# Mutating a nanobody against Bifidobacterium CTP synthase

Target, CTP synthase from Bifidobacterium (possibly a single domain): MSENGGESLARAVMIEAGFEVPQLQRVFVDPRNPREWYRVDFVWAFPGGYTVVAEYDGMAKYVNPTMTGRRTIQAVVNQQSERERKLYAWGVSKIVRIGYDDVVRRQPLIDKLDDAGIPRGV

Starting nanobody, numbered sequentially rather than by an antibody scheme: QVQLVESGGGLVQAGGSLRLSCAASGRTSSIVVMAWFRQAPGKEREFVAAVYHTGSTSYADSVKGRFTISRDNAKNTVFLQMNSLKPEDTAVYYCAAYLFVVDDDDDRIIDYWGQGTQVTVSS

Co-folded model of the target and the binder:
């Protein structure tokens, strides 16, 4: 499943489960070094500064041995860790990783968003 | 295009307070973070505080607990409340706004700066 398709399915699960509608494709930037910025798939911003980011990651970049290799797998993991460290430094409170299985099975995604404290009406 | 206008600077005795304002006008919907920087004579410009589009804030260590940044979304105005001022806080304070711009194959951050407002803290 492409990342655009997985992202769209994740959004559909959120809507069907009645979660508060996230902002899409929002950008976080380092004001000290504005060449450092990231675009995230979903964000919820709540009063008091509690901020949840959710991102769809189809896992293809971690499980494709031809593309990642031994050294490049570690480099990909380090880049994801650095991305998350920066997002936390830029005001993010919680990061939810959405995988392929979460979207296909639906309930695991619902559980993750519930655990992150995203309100829903149903 | 974004225009930034700072106000609220002035002369104050050590231990006093000032409140800076930065009013943003123009294409403000693309602003992802607004920040205050300051520059003392003979020194490089340094970060003071930021407020992100989420409402979250960050501060330089030298001002934590004394300065508070806040935002009035309805008026696109950012404030810097400066308490317990010290002579070393003397500087020109600049407001900055960072915009995310989508341009076919070249998404990027563009920054806009105000003219600055002088803060002088006498001992």
């Amino acid at each position: 499943m492409s990342e655009n398709g997985g992202e769209s399915l994740a959004r559909a699960v959120m809507i069907e489960a009645g979660f508060e509608v996230p902002q899409l494709q929002r950008v976080f930037v380092d004001p000290r070094n504005p060449r450092e910025w990231y675009r995230v798939d979903f964000v919820w911003a709540f009063p008091g500064g509690y901020t949840v980011v959710a991102e769809y990651d189809g896992m293809a970049k971690y499980v494709n041995p031809t593309m990642t290799g031994r050294r490049t797998i570690q480099a990909v993991v380090n880049q994801q860790s650095e991305r998350e460290r920066k997002l936390y430094a830029w005001g993010v409170s919680k990061i939810v990783r959405i995988g392929y299985d979460d979207v296909v099975r639906r309930q695991p995604l619902i559980d993750k968003l519930d655990d992150a404290g995203i309100p829903r009406g149903v | 295009q974004v225009q930034l206008v700072e106000s609220g600077g002035g002369l104050v005795q050590a231990g006093g307070s000032l409140r800076l304002s930065c009013a943003a006008s123009g294409r403000t919907s693309s602003i992802v973070v607004m920040a205050w920087f300051r520059q003392a004579p003979g020194k490089e410009r340094e970060f003071v505080a930021a407020v992100y589009h989420t409402g979250s804030t960050s501060y330089a260590d030298s001002v934590k607990g004394r300065f508070t940044i806040s935002r009035d979304n309805a008026k696109n105005t950012v404030f810097l409340q400066m308490n317990s001022l010290k002579p070393e806080d003397t500087a020109v304070y600049y407001c900055a706004a960072y915009l995310f711009v989508v341009d076919d194959d070249d998404d990027r951050i563009i920054d806009y700066w105000g003219q600055g407002t002088q803060v002088t803290v006498s001992s």

Every structure and outcome here is a computer prediction, and nothing has been measured.

## Trial 1: Tyr98Arg and Phe100Leu

With Tyr98Arg and Phe100Leu, predicted binding weakens sharply against the baseline, our starting design. Both sit in the nanobody's CDR3 loop. Tyr98 lies against target Pro31 and Pro34 and hydrogen-bonds to the Pro31 backbone, while Phe100 covers target Val27, Trp37 and Arg39. The variant cannot be placed reliably, and either mutation could be responsible.

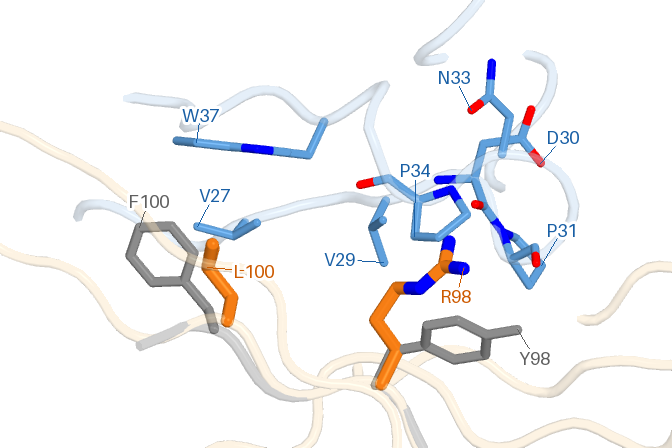
Tyr98Arg and Phe100Leu laid onto the baseline pose near target Pro31, Pro34 and Trp37, with old side chains gray, new ones orange and target residues blue. In every panel, a dashed line is a polar contact in that particular model; the description keeps to bonds found in a majority of the models.

## Trial 2: Phe100Gly and Asp107Glu

In terms of predicted binding, Phe100Gly with Asp107Glu makes the nanobody inferior to the baseline. In CDR3, Glu107 preserves the aspartate's contact with target Trp37 and its salt bridge to Arg39. Gly100, lacking a side chain, makes no lasting contact, and binder Tyr52 slips off target Pro31. Uncovering the surface beneath Phe100 is the likelier cost.

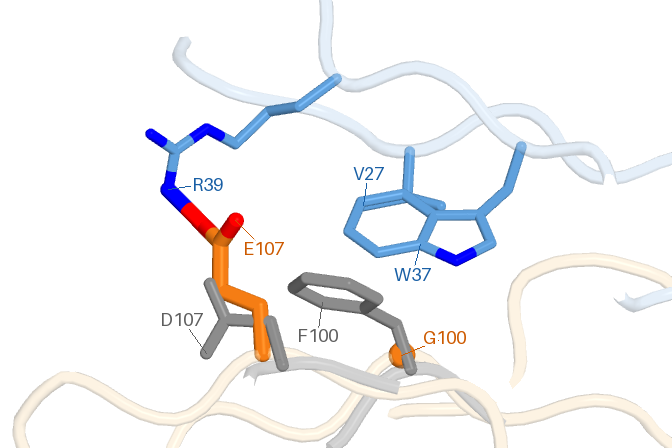
Phe100Gly and Asp107Glu beside target Val27, Trp37 and Arg39.

## Trial 3: Tyr98Arg and Arg108Phe

Tyr98Arg with Arg108Phe seems to diminish predicted affinity greatly, and no dependable complex emerges. Arg108, in CDR3, only grazes target Trp37 in the baseline, so suspicion falls on removing Tyr98 from the target's prolines.

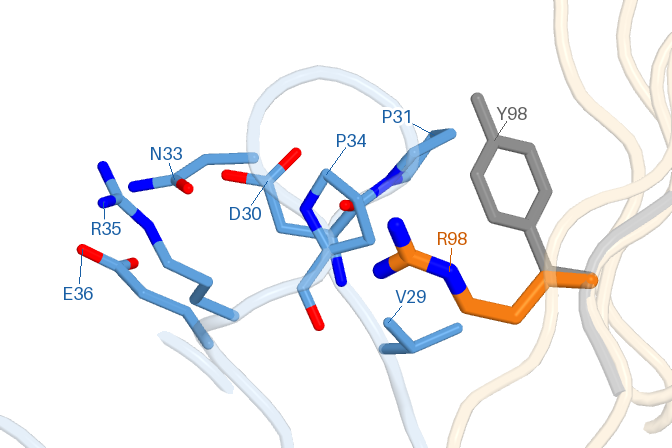
Tyr98Arg laid onto the baseline pose near target Val29, Pro31 and Pro34.

## Trial 4: Asp107Leu and Ile109Arg

Swapped into the baseline, Asp107Leu and Ile109Arg severely impair modelled binding. Leu107 still touches target Trp37 and Arg39 but cannot form a salt bridge. Ile109, also in CDR3, fits against target Val29, Pro34 and Trp37, whereas arginine keeps only Pro34, hydrogen-bonding to its backbone. Contacts elsewhere reshuffle too. The pair plausibly removes charge where it helps and adds it to a greasy patch.

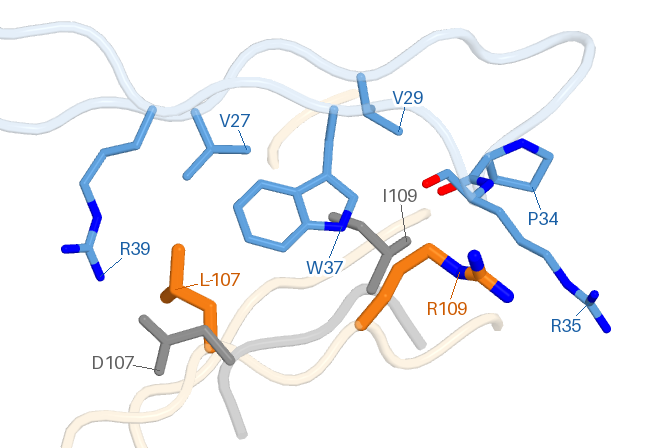
Asp107Leu and Ile109Arg with target Val29, Pro34, Trp37 and Arg39.

## Trial 5: Tyr52Asp and Tyr98Ser

With Tyr52Asp and Tyr98Ser, predicted binding falls steeply, and the nanobody's position becomes uncertain. Tyr52, in CDR2, rests against target Pro31 and Trp90, and Tyr98 meets the same proline. Aromatic faces stack well on proline rings, which small polar side chains probably cannot imitate.

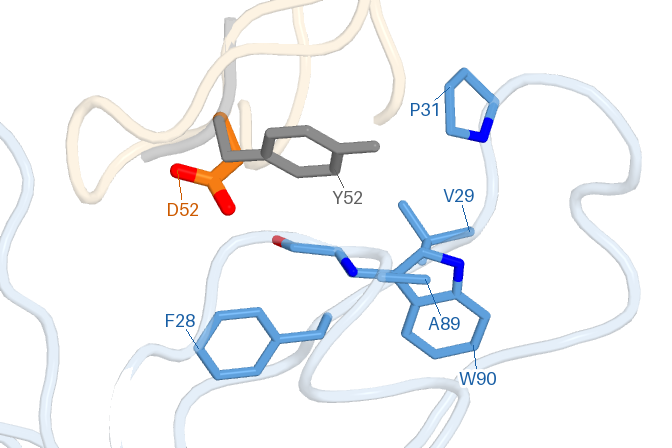
Tyr52Asp laid onto the baseline pose near target Pro31 and Trp90.

## Trial 6: Val33Ala and Tyr52Trp

For binding the target, Val33Ala with Tyr52Trp is predicted to make the nanobody superior to the baseline. Trp52 keeps target Pro31 and Trp90, reaches Phe28 and hydrogen-bonds to the Val29 backbone. In CDR1, Ala33 largely gives up valine's contact with target Val29.

Binder Ala50 now meets target Pro31 and Tyr98 meets target Val29, though binder Ser56 loses its hydrogen bond to the target's Gly49 backbone. Tryptophan's broader ring and NH donor may explain the gain, perhaps with alanine making room, but neither mutation is tested alone. Both enter the baseline.

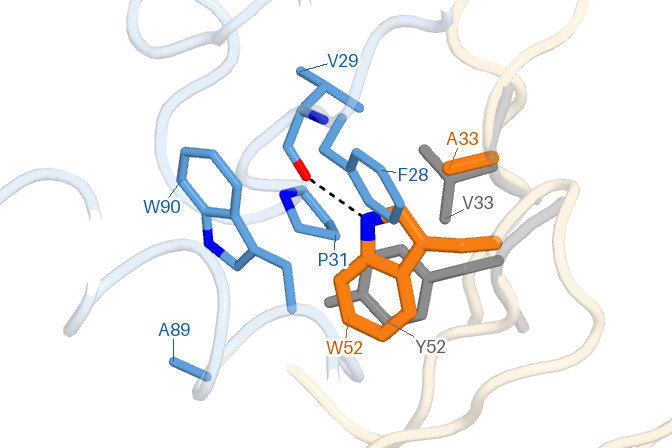
Val33Ala and Tyr52Trp with target Phe28, Val29, Pro31 and Trp90.

## Trial 7: Tyr98Glu

Tyr98Glu appears to cut predicted affinity drastically, leaving no trustworthy binding mode. This time the position is tested alone. The tyrosine lies among target Val29, Pro31 and Pro34, a nonpolar surface that presumably offers a carboxylate little in return for shedding its water.

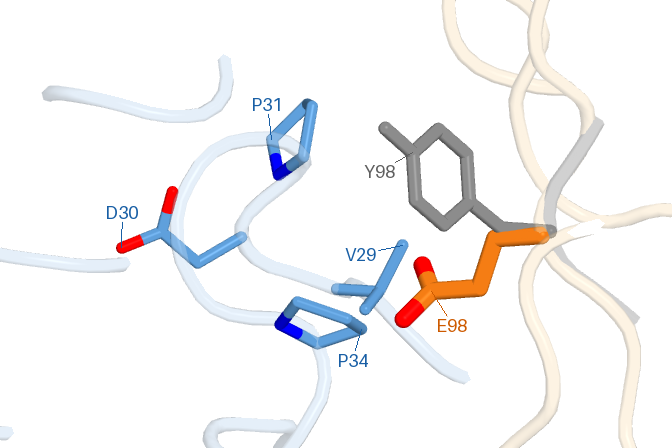
Tyr98Glu laid onto the baseline pose near target Val29, Pro31 and Pro34.

## Trial 8: Phe100Leu and Asp107Ile

Introduced into the baseline, Phe100Leu and Asp107Ile impair predicted binding. Leu100 keeps target Val27 but loses Trp37 and Arg39. Ile107 stays against Trp37 without the salt bridge, so neither position now engages Arg39. That may be the cost, although CDR2 also shifts, with binder Thr54 and Ser56 changing partners.

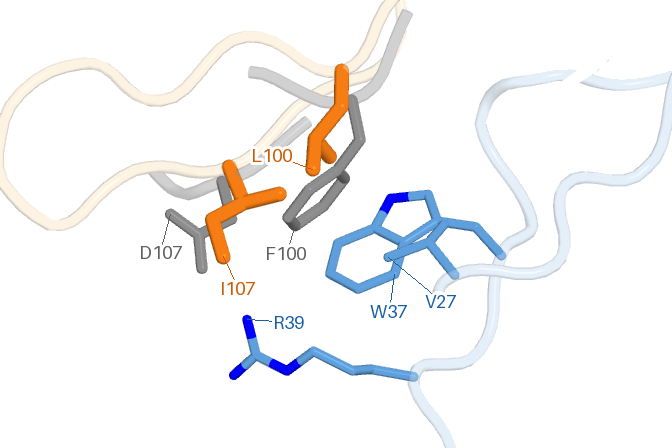
Phe100Leu and Asp107Ile beside target Val27, Trp37 and Arg39.

## Trial 9: Ala35Glu and Ser58Pro

With Ala35Glu and Ser58Pro, computed binding weakens dramatically, and no clear docking is found. Ala35 in CDR1 only brushes target Pro31, as Ser58 in CDR2 does target Ala89, so lost contacts explain little. Glutamate might crowd a tight space, or proline might distort the nanobody's backbone.

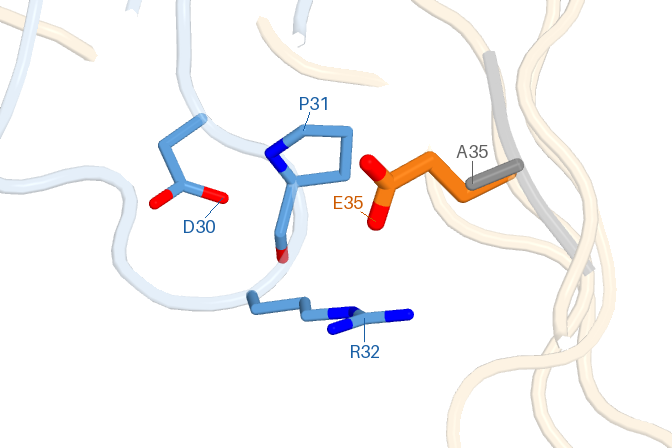
Ala35Glu laid onto the baseline pose near target Asp30, Pro31 and Arg32.

## Trial 10: Ile109Val

In predicted binding, Ile109Val leaves the nanobody on par with the baseline. The shorter side chain loses target Pro34 but holds Val29 and Trp37, which is apparently enough for a branched nonpolar residue here. The baseline keeps isoleucine.

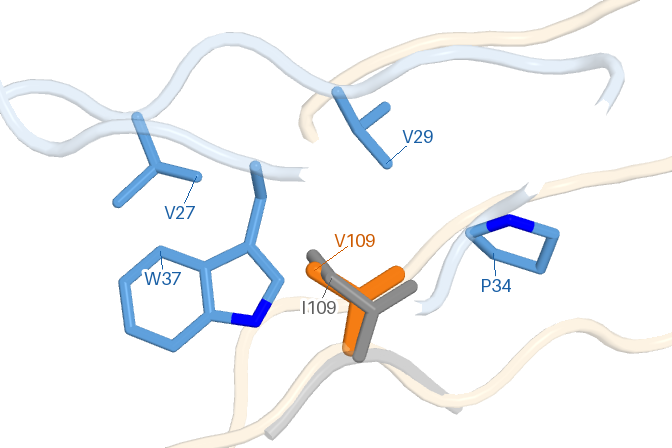
Ile109Val with target Val29, Pro34 and Trp37.

## Trial 11: Tyr98Arg

Tyr98Arg on its own seems to diminish modelled affinity severely. The nanobody docks differently, with Arg98 abandoning target Val29, Pro31 and Pro34 to touch and hydrogen-bond with Tyr62 and the Trp37 backbone. These new bonds do not compensate, suggesting that tyrosine anchors the original arrangement.

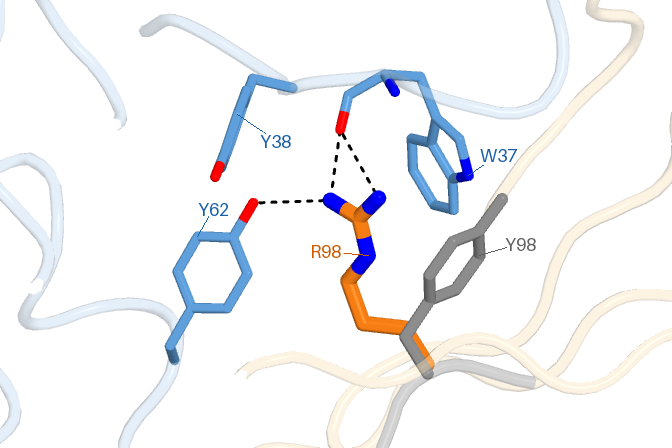
Tyr98Arg near target Trp37 and Tyr62, with the old binder laid onto the new pose.

## Trial 12: His53Phe

Swapped into the baseline, His53Phe boosts predicted binding. This CDR2 histidine sits against target Arg26 and Phe28 and hydrogen-bonds to the Val27 backbone. Phenylalanine forfeits that bond, keeps both side-chain contacts and adds target Val43. Nonpolar coverage of these strands appears to be worth more than the hydrogen bond, and Phe53 joins the baseline.

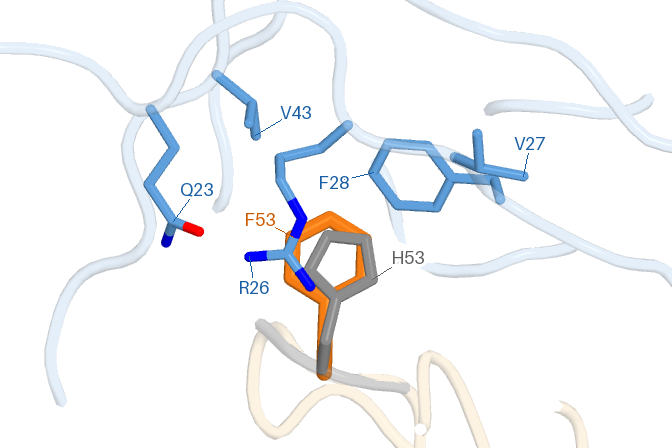
His53Phe with target Arg26, Val27, Phe28 and Val43.

## Trial 13: Ser56Gly and Tyr98Lys

With Ser56Gly and Tyr98Lys, predicted binding drops heavily. The nanobody again relocates, and Lys98 ends up against target Trp37 and Tyr62. In CDR2, serine's hydrogen bonds to target Thr51 and the Gly49 and Gly91 backbones give way to a glancing contact between glycine and target Arg39. The resemblance to Tyr98Arg implicates the lysine, though glycine may contribute.

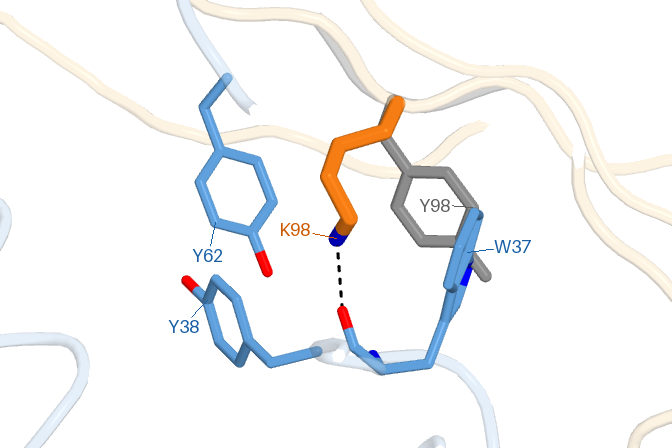
Tyr98Lys near target Trp37 and Tyr62, with the old binder laid onto the new pose.

## Trial 14: Val32Ile

As for binding the target, Val32Ile is expected to put the nanobody level with the baseline. This CDR1 residue keeps target Val29 and extends to Val27, but the added contact brings no evident benefit. Valine stays.

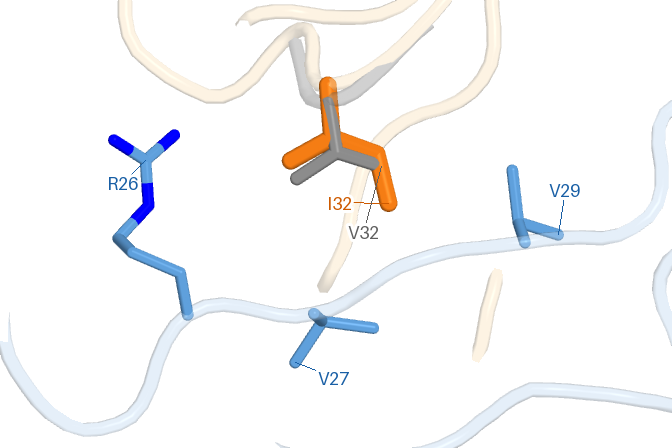
Val32Ile beside target Val27 and Val29.

## Trial 15: Trp52Tyr and Ile109Phe

Trp52Tyr with Ile109Phe seems to reduce predicted affinity substantially. The restored tyrosine keeps target Pro31 and Trp90 but lacks the hydrogen bond to the Val29 backbone. Phe109 retains target Val29 and Trp37 while trading Pro34 for Val27. The missing bond, the added bulk at 109 or both could be responsible.

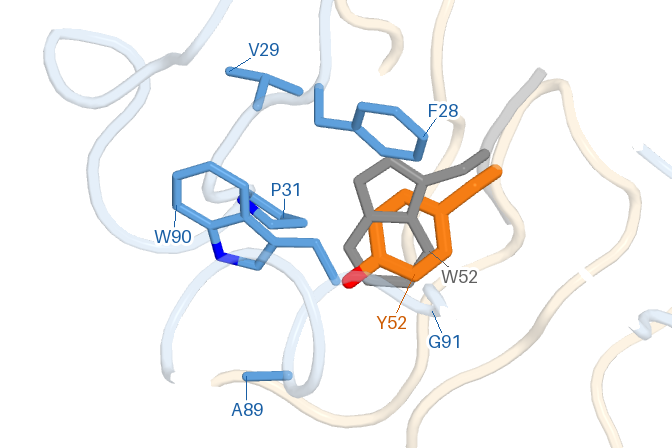
Trp52Tyr with target Val29, Pro31 and Trp90.

## Trial 16: Tyr98Lys and Asp107Trp

Placed in the baseline, Tyr98Lys and Asp107Trp badly impair modelled binding, and the complex cannot be predicted reliably. The pair removes both the ring against the target's prolines and the acid paired with target Arg39. Since losing Tyr98 alone is so costly, this says little about tryptophan at 107.

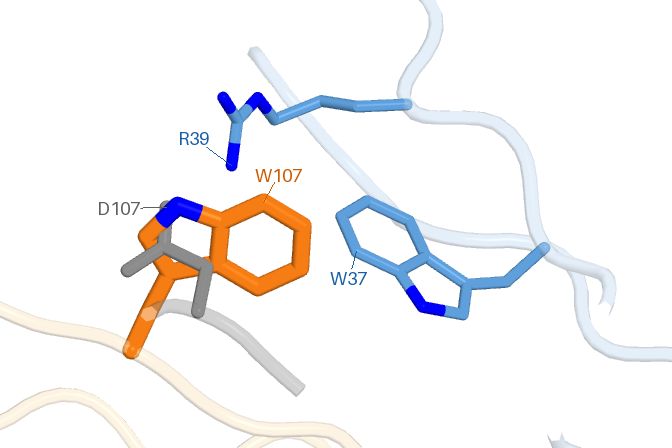
Asp107Trp laid onto the baseline pose near target Trp37 and Arg39.

## Trial 17: Ile31Leu

With Ile31Leu, predicted binding holds steady. Either side chain at this CDR1 position merely skims target Arg26, so the change in branching probably matters little. The mutation is not carried forward.

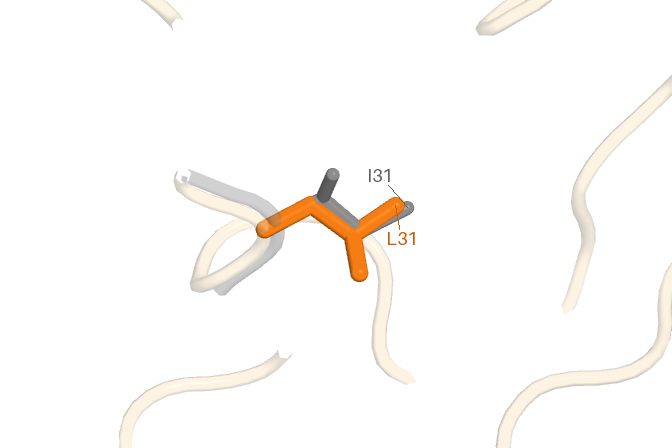
Ile31Leu, with no target residue close enough to be drawn.

## Trial 18: Phe100Ile

In terms of predicted binding, Phe100Ile makes the nanobody comparable to the baseline. Isoleucine keeps target Val27 and Trp37 but loses Arg39, and binder Ile109 releases target Pro34. An aromatic ring thus looks optional here. Unlike Gly100 and Leu100 in their double mutants, Ile100 still reaches Trp37, which may be what matters. Phenylalanine remains.

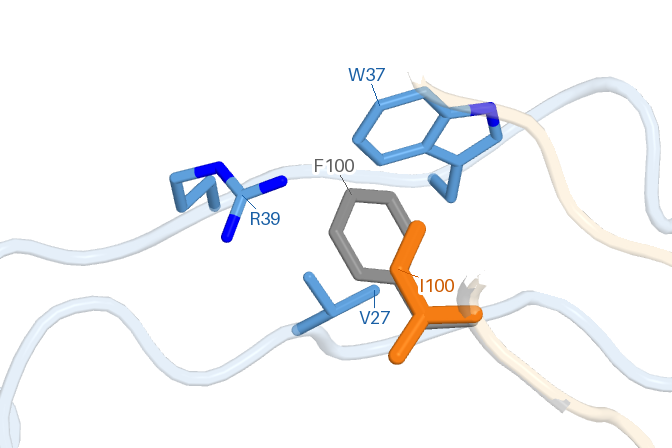
Phe100Ile beside target Val27, Trp37 and Arg39.

## What this target wants from a binder

The best design carries Val33Ala, Tyr52Trp and His53Phe, and is predicted to bind far better than the starting nanobody, with a confidently modelled interface.

Final sequence: QVQLVESGGGLVQAGGSLRLSCAASGRTSSIVAMAWFRQAPGKEREFVAAVWFTGSTSYADSVKGRFTISRDNAKNTVFLQMNSLKPEDTAVYYCAAYLFVVDDDDDRIIDYWGQGTQVTVSS

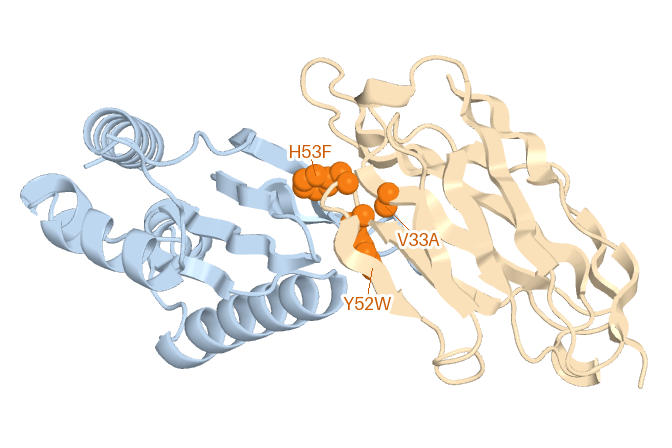
The whole final complex, with the target pale blue, the nanobody pale orange and side chains that differ from the start as orange spheres.

The predictions favor aromatic rings around the target's Phe28, Val29, Pro31 and Pro34. Binder Tyr98 is the clearest requirement, as every variant replacing it fares far worse, although no other aromatic is tried. In CDR2, they favor Phe53 against target Arg26, Phe28 and Val43, and Trp52, paired with Ala33, against target Pro31 and Trp90 and the Val29 backbone.

Around target Trp37, they favor nonpolar side chains: phenylalanine or isoleucine at binder position 100, and isoleucine or valine at 109. An acid at 107 facing target Arg39 and the hydrogen-bonding Ser56 look worth keeping, though neither is tested alone. Binder positions 31 and 32 tolerate conservative swaps.

Above all, the predictions argue against charged or small polar residues at 98. With less certainty, because they come in pairs, they also disfavor aspartate at 52, glycine at 100, arginine or phenylalanine at 109, and Glu35 combined with Pro58.